The starting design is a nanobody modelled against the FAD assembly factor SdhE from Phyllobacteriaceae. It sits on a mostly helical surface near the target's C-terminus, holding on with its framework as well as its CDR loops.

The target sequence: MQDNRATPMDDTNRRKQLIYRANHRGIKEMDIILGGFAERHVMGLDAESLDRFEAIMAEADRDLLSWFTGELPLPGHIDGPLFEAILADTLAARG

The starting nanobody: QVQLVESGGGLVQAGGSLRLSCAASGASISKIIMTWFRQAPGKEREFVAAVLPGGVSTTYLPSVKGRFTISRDNAKNTVYLQMSSLKPEDTAVYYCGGLDIARSGRGGGFDYWGQGTQVTVSS

Computed backbone of the complex, before any changes:
């Protein structure tokens, strides 16, 4: 089996790409929420948290917005603790 | 003119409980993320808790999770913070804030703020 450990440059590029993706969503509110969180935290996340953040970013913007606004409940496949942390970070940054 | 008015603060001994209220007037909070912040003397304002419009989804500052409960009553246009197992470090002015994250301006900040209510926890 191949060793899939990223080199330091590959890891840095991944994090930069995640920040870029978080800031280039299809809905401006998602740029603010996900982009803001990513700019503040992505460089400091451990690998497991980074994977979970990328999974949240894979969801459709309209679904994400419906969850962050409380229009619809958070579905079970979404990591609840990270979602709550992103919301708290957004609210703290705006306060 | 939209107003948020906090009440329920006071002096309480460590281990005690208080229930803060935030009554809104001039606008419905039914579509608004409602939030509590606090500010201790000489410290920056700190996020405490938020409840989403549906009333089920909440998030908390880790140091208060399990001790504080935020809730809302949209029919009364009011948000509550039930505080239990209070500690001296919970001493602060508590502020209610409201944000319509889907419709607010892109400039940041909260759409509504209350004047604050003092909570003092003696040891």
């Amino acid at each position: 089996m191949q060793d899939n450990r990223a080199t330091p440059m590959d890891d840095t590029n991944r994090r930069k790409q995640l920040i870029y993706r978080a800031n280039h969503r299809g809905i401006k509110e998602m740029d603010i929420i996900l982009g803001g969180f990513a700019e503040r935290h992505v460089m400091g996340l451990d690998a497991e948290s980074l994977d979970r953040f990328e999974a949240i970013m894979a969801e459709a913007d309209r679904d994400l917005l419906s969850w962050f606004t409380g229009e619809l409940p958070l579905p079970g496949h979404i990591d609840g603790p990270l979602f709550e942390a992103i919301l708290a970070d957004t609210l703290a940054a705006r306060g | 003119q939209v107003q948020l008015v906090e009440s329920g603060g006071g002096l309480v001994q460590a281990g005690g409980s208080l229930r803060l209220s935030c009554a809104a007037s001039g606008a419905s909070i039914s579509k608004i993320i409602m939030t509590w912040f606090r500010q201790a003397p000489g410290k920056e304002r700190e996020f405490v808790a938020a409840v989403l419009p549906g009333g089920v989804s909440t998030t908390y500052l880790p140091s208060v999770k399990g001790r504080f409960t935020i809730s809302r009553d949209n029919a009364k246009n009011t948000v509550y913070l039930q505080m239990s197992s209070l500690k001296p470090e919970d001493t602060a002015v508590y502020y209610c804030g409201g944000l319509d994250i889907a419709r607010s301006g892109r400039g940041g900040g909260f759409d509504y703020w209350g004047q604050g209510t003092q909570v003092t926890v003696s040891s």

Every structure and outcome here is computed rather than measured. Residues are numbered sequentially along each chain, without an antibody numbering scheme.

The binder's I33, F37, F47, F110 and W113 gather around the target stretch from A88 to G95, and its R45 hydrogen bonds to the backbone of G95. Binder T59 and K65 hold target E84, while binder L52, P53 and I101 cover the patch around target T69. CDR3 also makes hydrogen bonds with target R94.

Does I101V+S104T+R106N make this a better binder? Yes, it is predicted to be far better, and it becomes the current lead. The shorter V101 keeps its contact with target T69 but lets go of target I33. T104 bonds to target R94 through its backbone, and N106 grazes target I32, where the arginine had no steady partner. Backbone bonding to R94 also shifts from binder G109 to G108, and binder P53 eases off T69. CDR3 may be settling more comfortably, though no single mutation can take the credit.

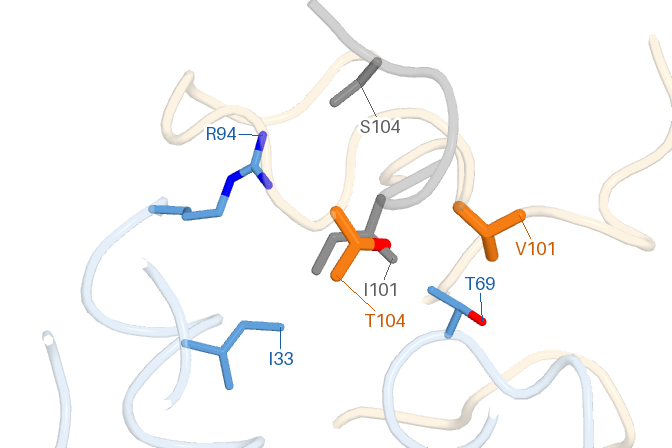
I101V and S104T beside target I33, T69 and R94, with old side chains in gray, new ones in orange and target residues in blue. In every panel, a dashed line is a polar contact in that particular model; the text counts only contacts that most of the models share.

How does A50F+T59L+F110D compare with the current lead? It probably underperforms by a wide margin, and no reliable bound pose emerges. In the lead, binder T59 hydrogen bonds to the backbone of target E84, F110 lies against target L91, R94 and G95, and A50 just reaches L91. Leucine has no hydroxyl, aspartate brings charge to a greasy contact, and phenylalanine may crowd position 50. Any of these could be responsible.

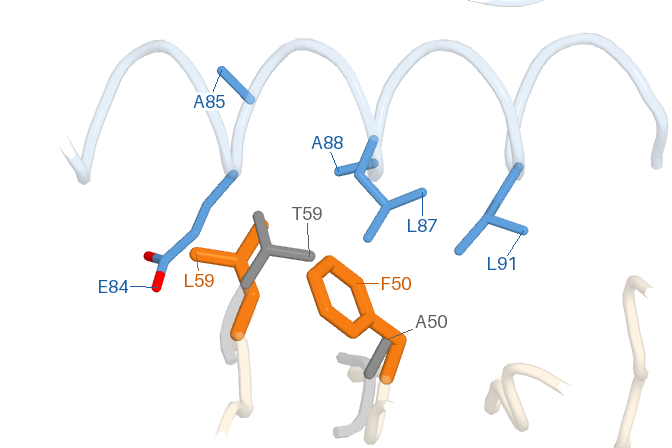
T59L and A50F with target E84, A85, L87, A88 and L91.

Does T58G+G105E+G107L help or harm binding? It harms, according to the prediction. Binder position 58 still skims target E84, but E105 and L107 lose the light contacts the glycines made around target I32. Binder T59 also loses its bond to E84 and its packing against target L87, and binder G108 releases target R94. The disturbance seems to spread beyond the mutated sites.

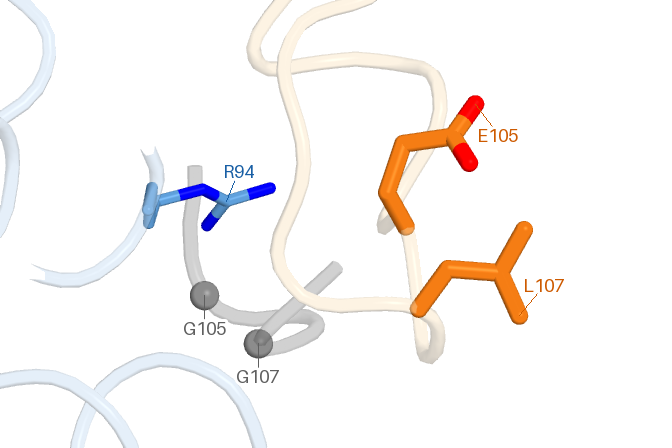
G107L and G105E with target R94.

Is the binder any better with T104S+G108S+G109V? No, it is predicted to be much worse. S104 retains the backbone bond to target R94, but S108 loses the one that glycine made, and V109 only brushes R94, as before. Binder P53 regains target T69. Glycine permits backbone shapes that other residues resist, so this turn may need that freedom.

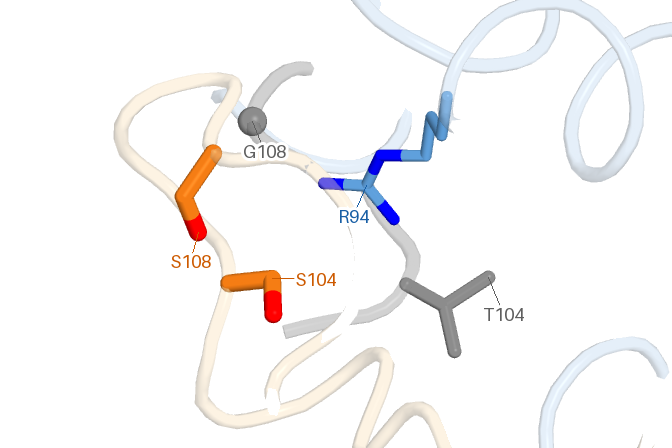
T104S and G108S with target R94.

How does L99E+G107V+F110G measure up? It probably falls far short of the lead, with no convincing pose. The lead's L99 rests on target R94, its G107 lightly touches the same residue, and its F110 covers target L91, R94 and G95. Removing the ring and replacing leucine with an acid plausibly strips away too much nonpolar packing.

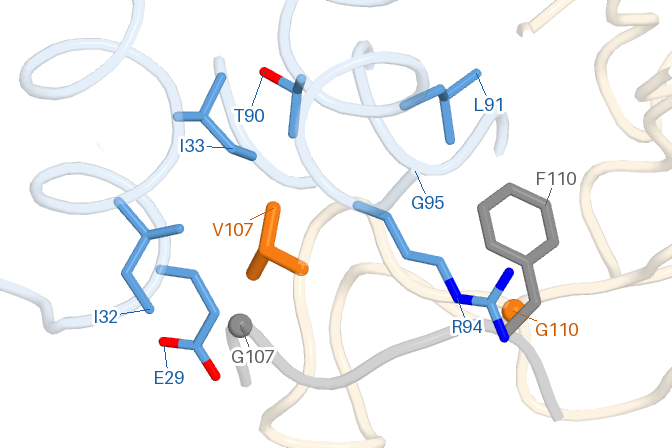
G107V and F110G with target residues including I32, L91, R94 and G95.

Is G105Y+F110W a help or a hindrance? A serious hindrance in the prediction, which cannot place the binder with confidence. Binder G105 normally lies close to target K28, E29 and I32, and F110 already fits against the target's C-terminal end. Both mutations add bulk, and one or both sites may lack the room.

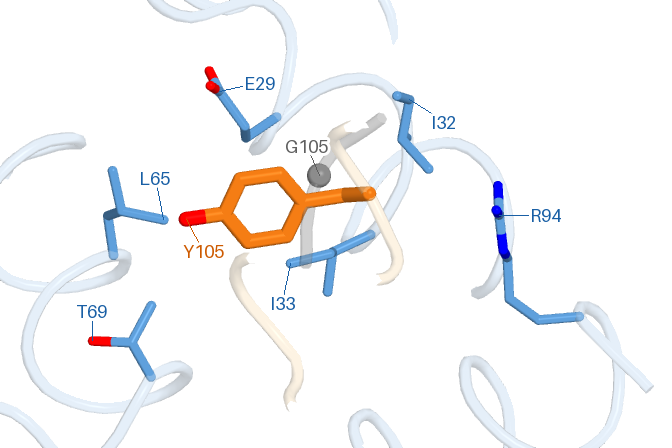
G105Y with target E29, I32, I33, L65, T69 and R94.

Does K31N improve the binder? No, predicted binding is about the same, and the mutation is left behind. Neither lysine nor asparagine at this CDR1 position keeps a steady contact with the target, which likely explains the indifference.

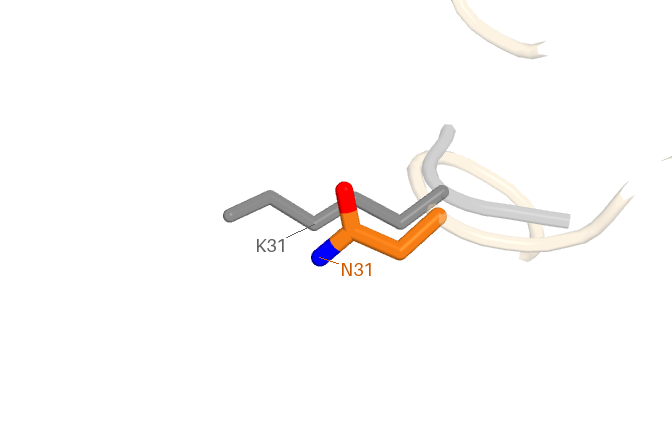
K31N, with no target residue close enough to draw.

Where does L99H+N106K+G109E stand against the lead? Probably far below it, and without a dependable pose. The variant replaces the binder leucine that packs against target R94 and puts charges at positions that graze target I32 and R94. An acid near an arginine can look attractive, but the loop has to position it, and losing the glycine may make that harder.

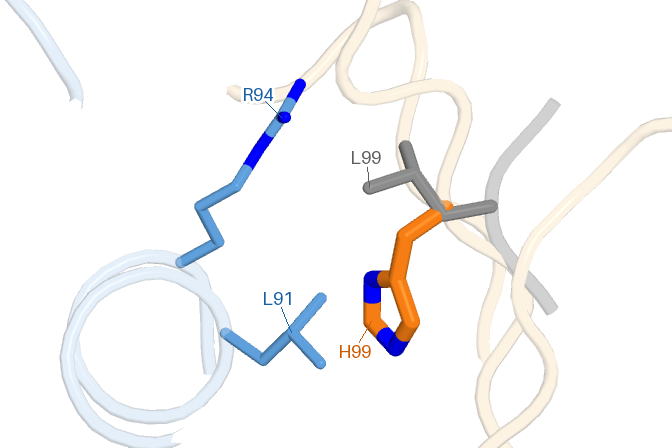
L99H with target L91 and R94.

Does S57N help or harm? It helps predicted binding, and this variant becomes the current lead. Binder S57 has no steady partner, whereas the longer asparagine lightly touches target L72, P73 and L74. The gain belongs to this mutation alone and may come from extending the edge of the interface.

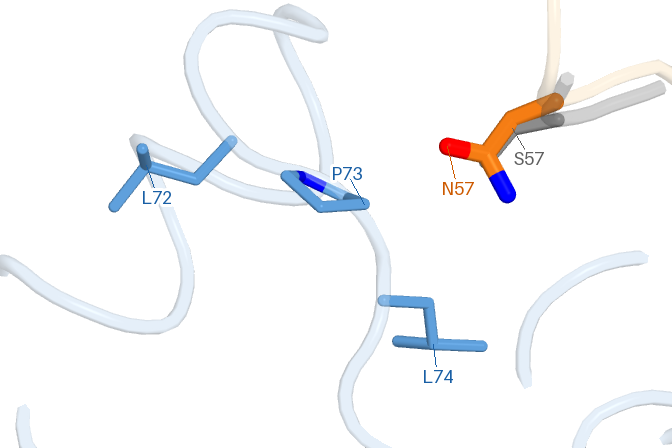
S57N with target L72, P73 and L74.

Does I33L in the binder make it better? No, it is predicted to be far worse. Both isomers pack against target L91, but with leucine, binder L52 loses target F68, and binder R103 and T104 lose their backbone bonds to target R94. Isoleucine branches closer to the backbone, and that shape may help seat the neighbouring loops.

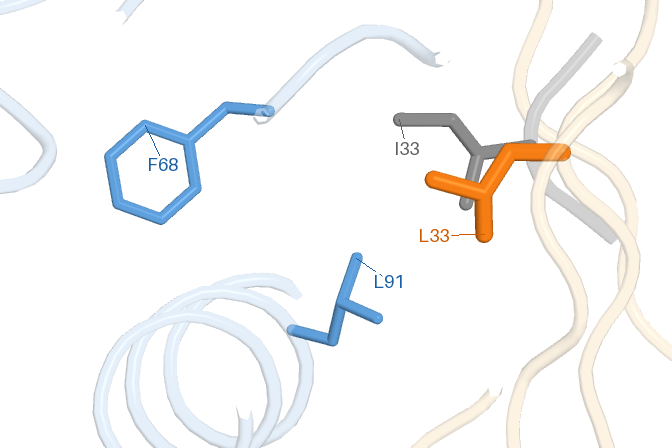
Binder I33L with target F68 and L91.

How does T58A+R103V fare against the lead? It probably underperforms badly. A58 skims target E84 just as threonine did, but V103 loses the backbone bond to target R94, as does its neighbour T104. Binder K65 gives up its salt bridge to E84 and binder L52 leaves target F68, although P53 gains packing on target T69. The lost polar links are a plausible cause.

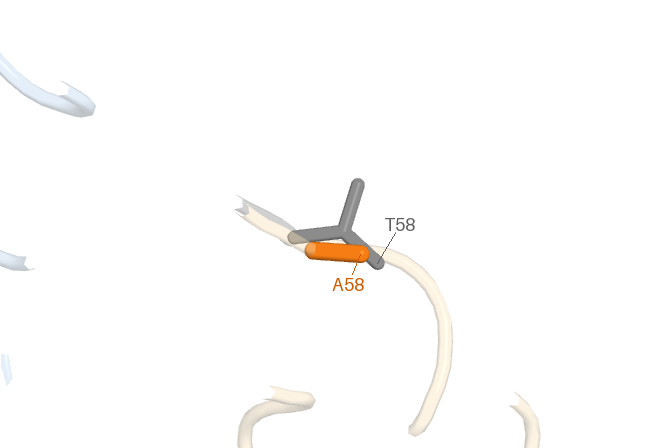
T58A, with no target residue close enough to draw.

Does N57T+N106F help or hurt? It helps in the prediction, and both mutations carry into a new lead. T57 lightly touches target L74, F83 and L87. Where N106 only grazed target I32 and R94, F106 nestles among target I33, F68, T69, T90 and L91, with backbone bonds to E29 and R94. Binder L52 loses F68, and L99 and R103 lose their hold on R94. Filling a largely hydrophobic pocket with a ring looks like the main benefit, though the mutations are not tested separately.

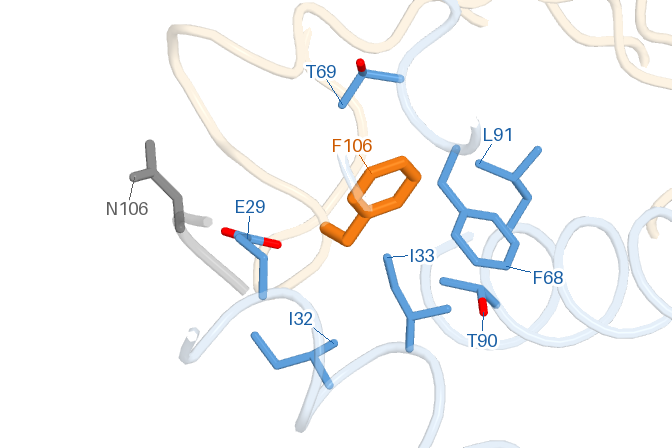
N106F with target E29, I32, I33, F68, T69, T90 and L91.

Does K31N make this lead a better binder? No, the predicted result is essentially unchanged, so K31 stays. Binder position 31 still has no steady contact with the target, whichever residue it carries.

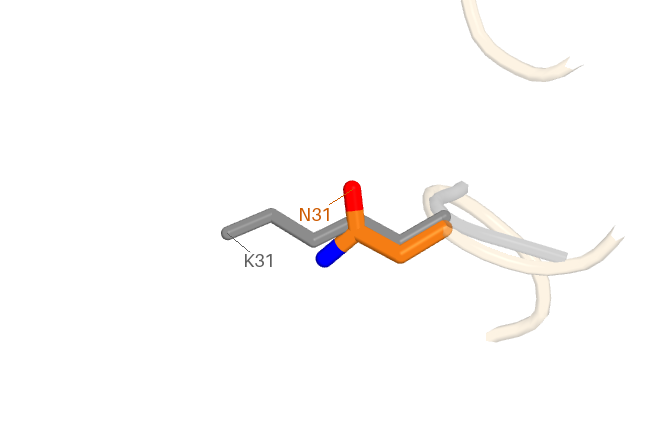
K31N, with no target residue near enough to show.

How does G107D compare with the lead? It probably matches it, and is not kept. The binder's glycine brushes target E29, I32 and R94, while aspartate packs more fully against I32. Meanwhile, binder F106 slips off target L91, so the gain and loss may cancel.

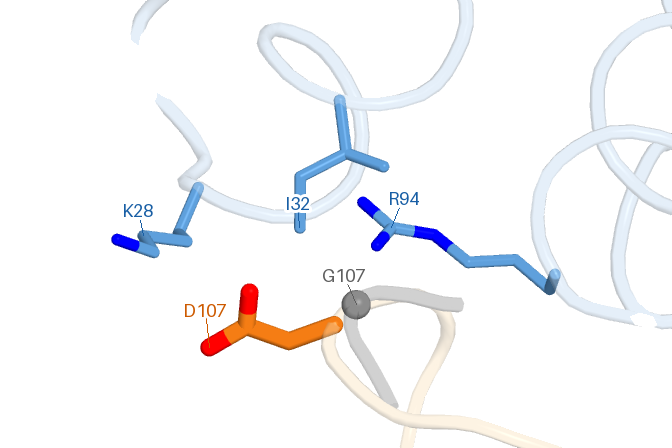
G107D with target K28, I32 and R94.

Does F106Y+G107L+G108R help or harm binding? Neither, really, by prediction, and the lead stands. Y106 packs against target E29 and T69 but gives up much of phenylalanine's pocket. L107 now reaches target E29, I32, I33 and T90 and makes a backbone bond to R94, perhaps compensating. R108 trades a light touch on R94 for a place near the like-charged target K28.

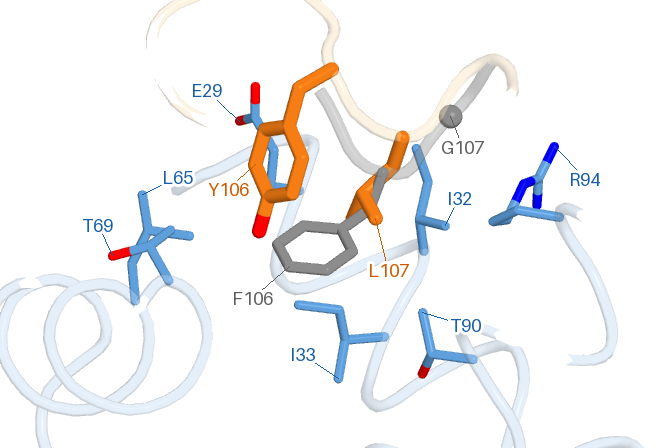
F106Y and G107L with target residues including E29, I32, I33, T69 and T90.

Is T35W+T59K an improvement? No, it is predicted to be much worse, and no trustworthy pose appears. Binder T35 sits just within reach of target L91, where tryptophan may be too large. Lysine replaces the compact T59, which bonds to target E84 and packs against L87 and A88. Even with that acid nearby, a long charged chain may fit poorly.

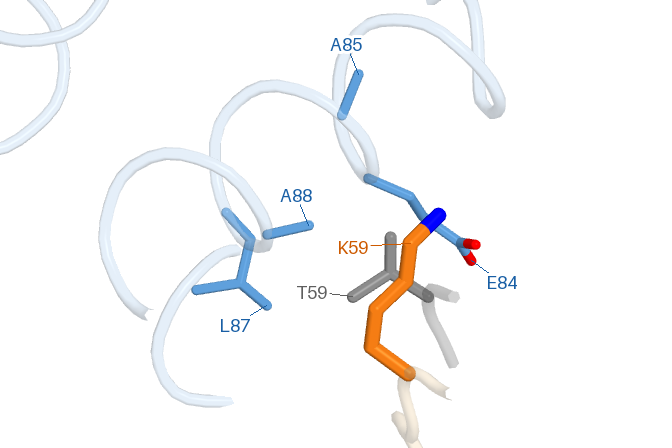
T59K with target E84, A85, L87 and A88.

How does T59M+G107D+F110W stack up? It probably trails the lead by a long way. M59 keeps the packing but loses the hydrogen bond to target E84, and W110 no longer covers target G95. Binder I33, F37 and R45 lose contacts with target L91, A92 and G95, respectively. A salt bridge from D107 to target K28 and further CDR3 contacts do not make up for it. Since G107D alone is neutral, suspicion falls on the other two mutations.

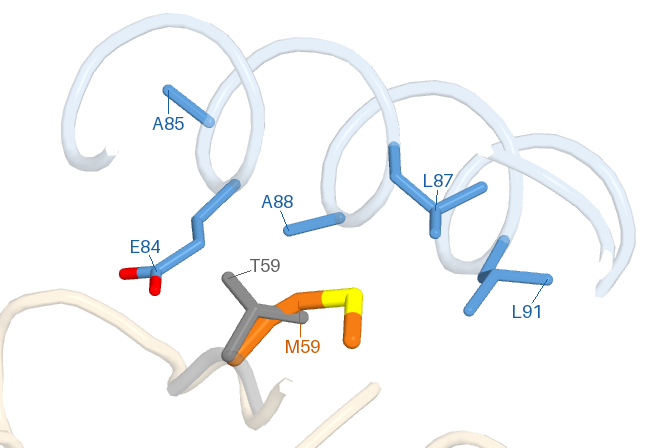
T59M with target E84, A85, L87, A88 and L91.

Is P53H helpful or harmful? Neither, as predicted binding stays about level, and proline is retained. Proline only skims target T69 and G70, whereas histidine packs against both and hydrogen bonds to T69 and E71. Binder K31 gains a salt bridge to E71, and L52 adds packing on target F68 and T69. The contacts do not explain why this richer interface brings no benefit.

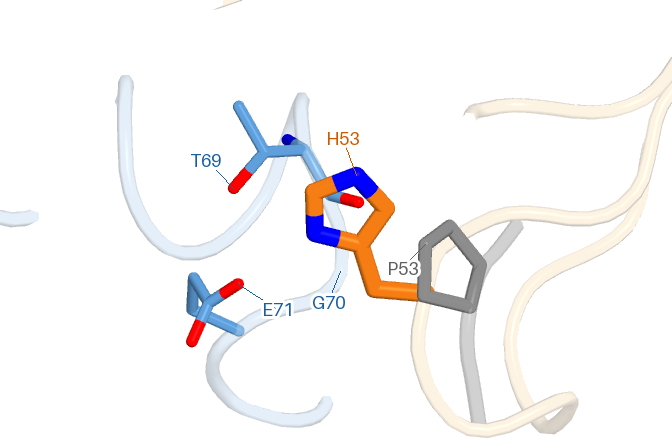
P53H with target T69, G70 and E71.

Does T59Y+F106L give a better binder? No, a far worse one in the prediction. Y59 preserves the packing but loses the bond to the backbone of target E84. L106 keeps target I33, F68 and T69 and picks up L87, yet loses T90, L91 and the backbone bond to R94. Binder L52 also leaves target G70. Either the missing hydrogen bonds or a poorer pocket fit could account for the drop.

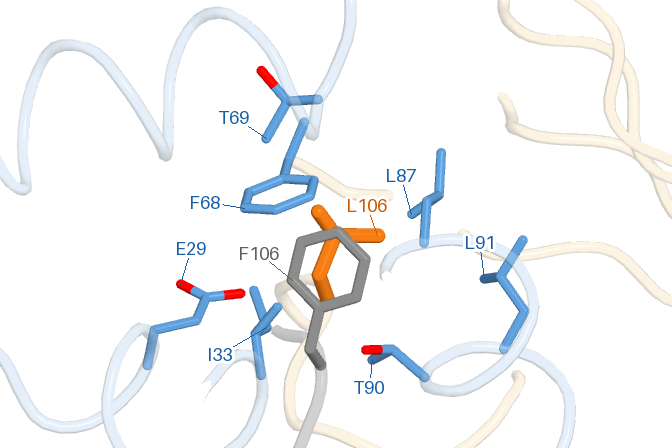
F106L with target E29, I33, F68, T69, L87, T90 and L91.

The best design overall carries S57T+I101V+S104T+R106F relative to the start. It is predicted to bind far better than the starting nanobody, with a confidently modelled interface.

Its sequence: QVQLVESGGGLVQAGGSLRLSCAASGASISKIIMTWFRQAPGKEREFVAAVLPGGVTTTYLPSVKGRFTISRDNAKNTVYLQMSSLKPEDTAVYYCGGLDVARTGFGGGFDYWGQGTQVTVSS

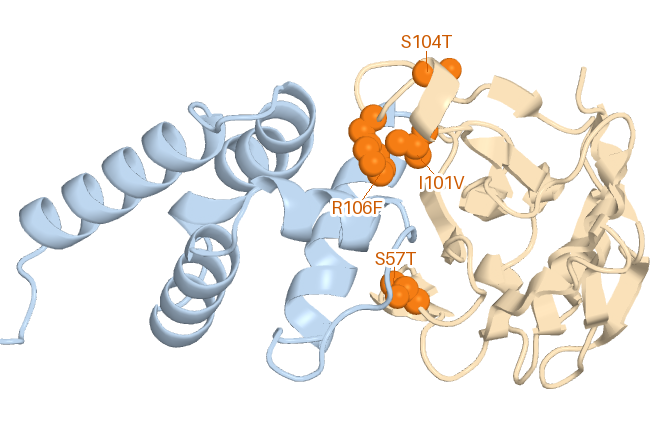
The final complex, with the target in pale blue, the binder in pale orange and side chains that differ from the start as orange spheres.

For this target, the predictions favor a binder that wraps the C-terminal helix in closely fitted nonpolar side chains. That means isoleucine at binder position 33, where even leucine fares badly, and phenylalanine at 110, backed by framework F37, F47 and W113. They also favor threonine at 59, which both packs and bonds to the backbone of target E84, with binder K65 and R45 supplying further polar links. Every variant that changes T59 or F110 does far worse, although each includes other mutations.

In CDR3, the favored arrangement puts phenylalanine at 106 into the pocket lined by target I33, F68 and L91, valine at 101 against target T69, and the loop backbone within bonding reach of target R94. In CDR2, a modest polar residue at 57, asparagine or threonine, suits the rim. Binder positions 31, 53 and 107 tolerate some changes without gaining from them. The predictions argue against crowding or charging the snug contacts along the helix, and for caution in replacing several CDR3 glycines at once. Extra contacts alone are no assurance of better predicted binding.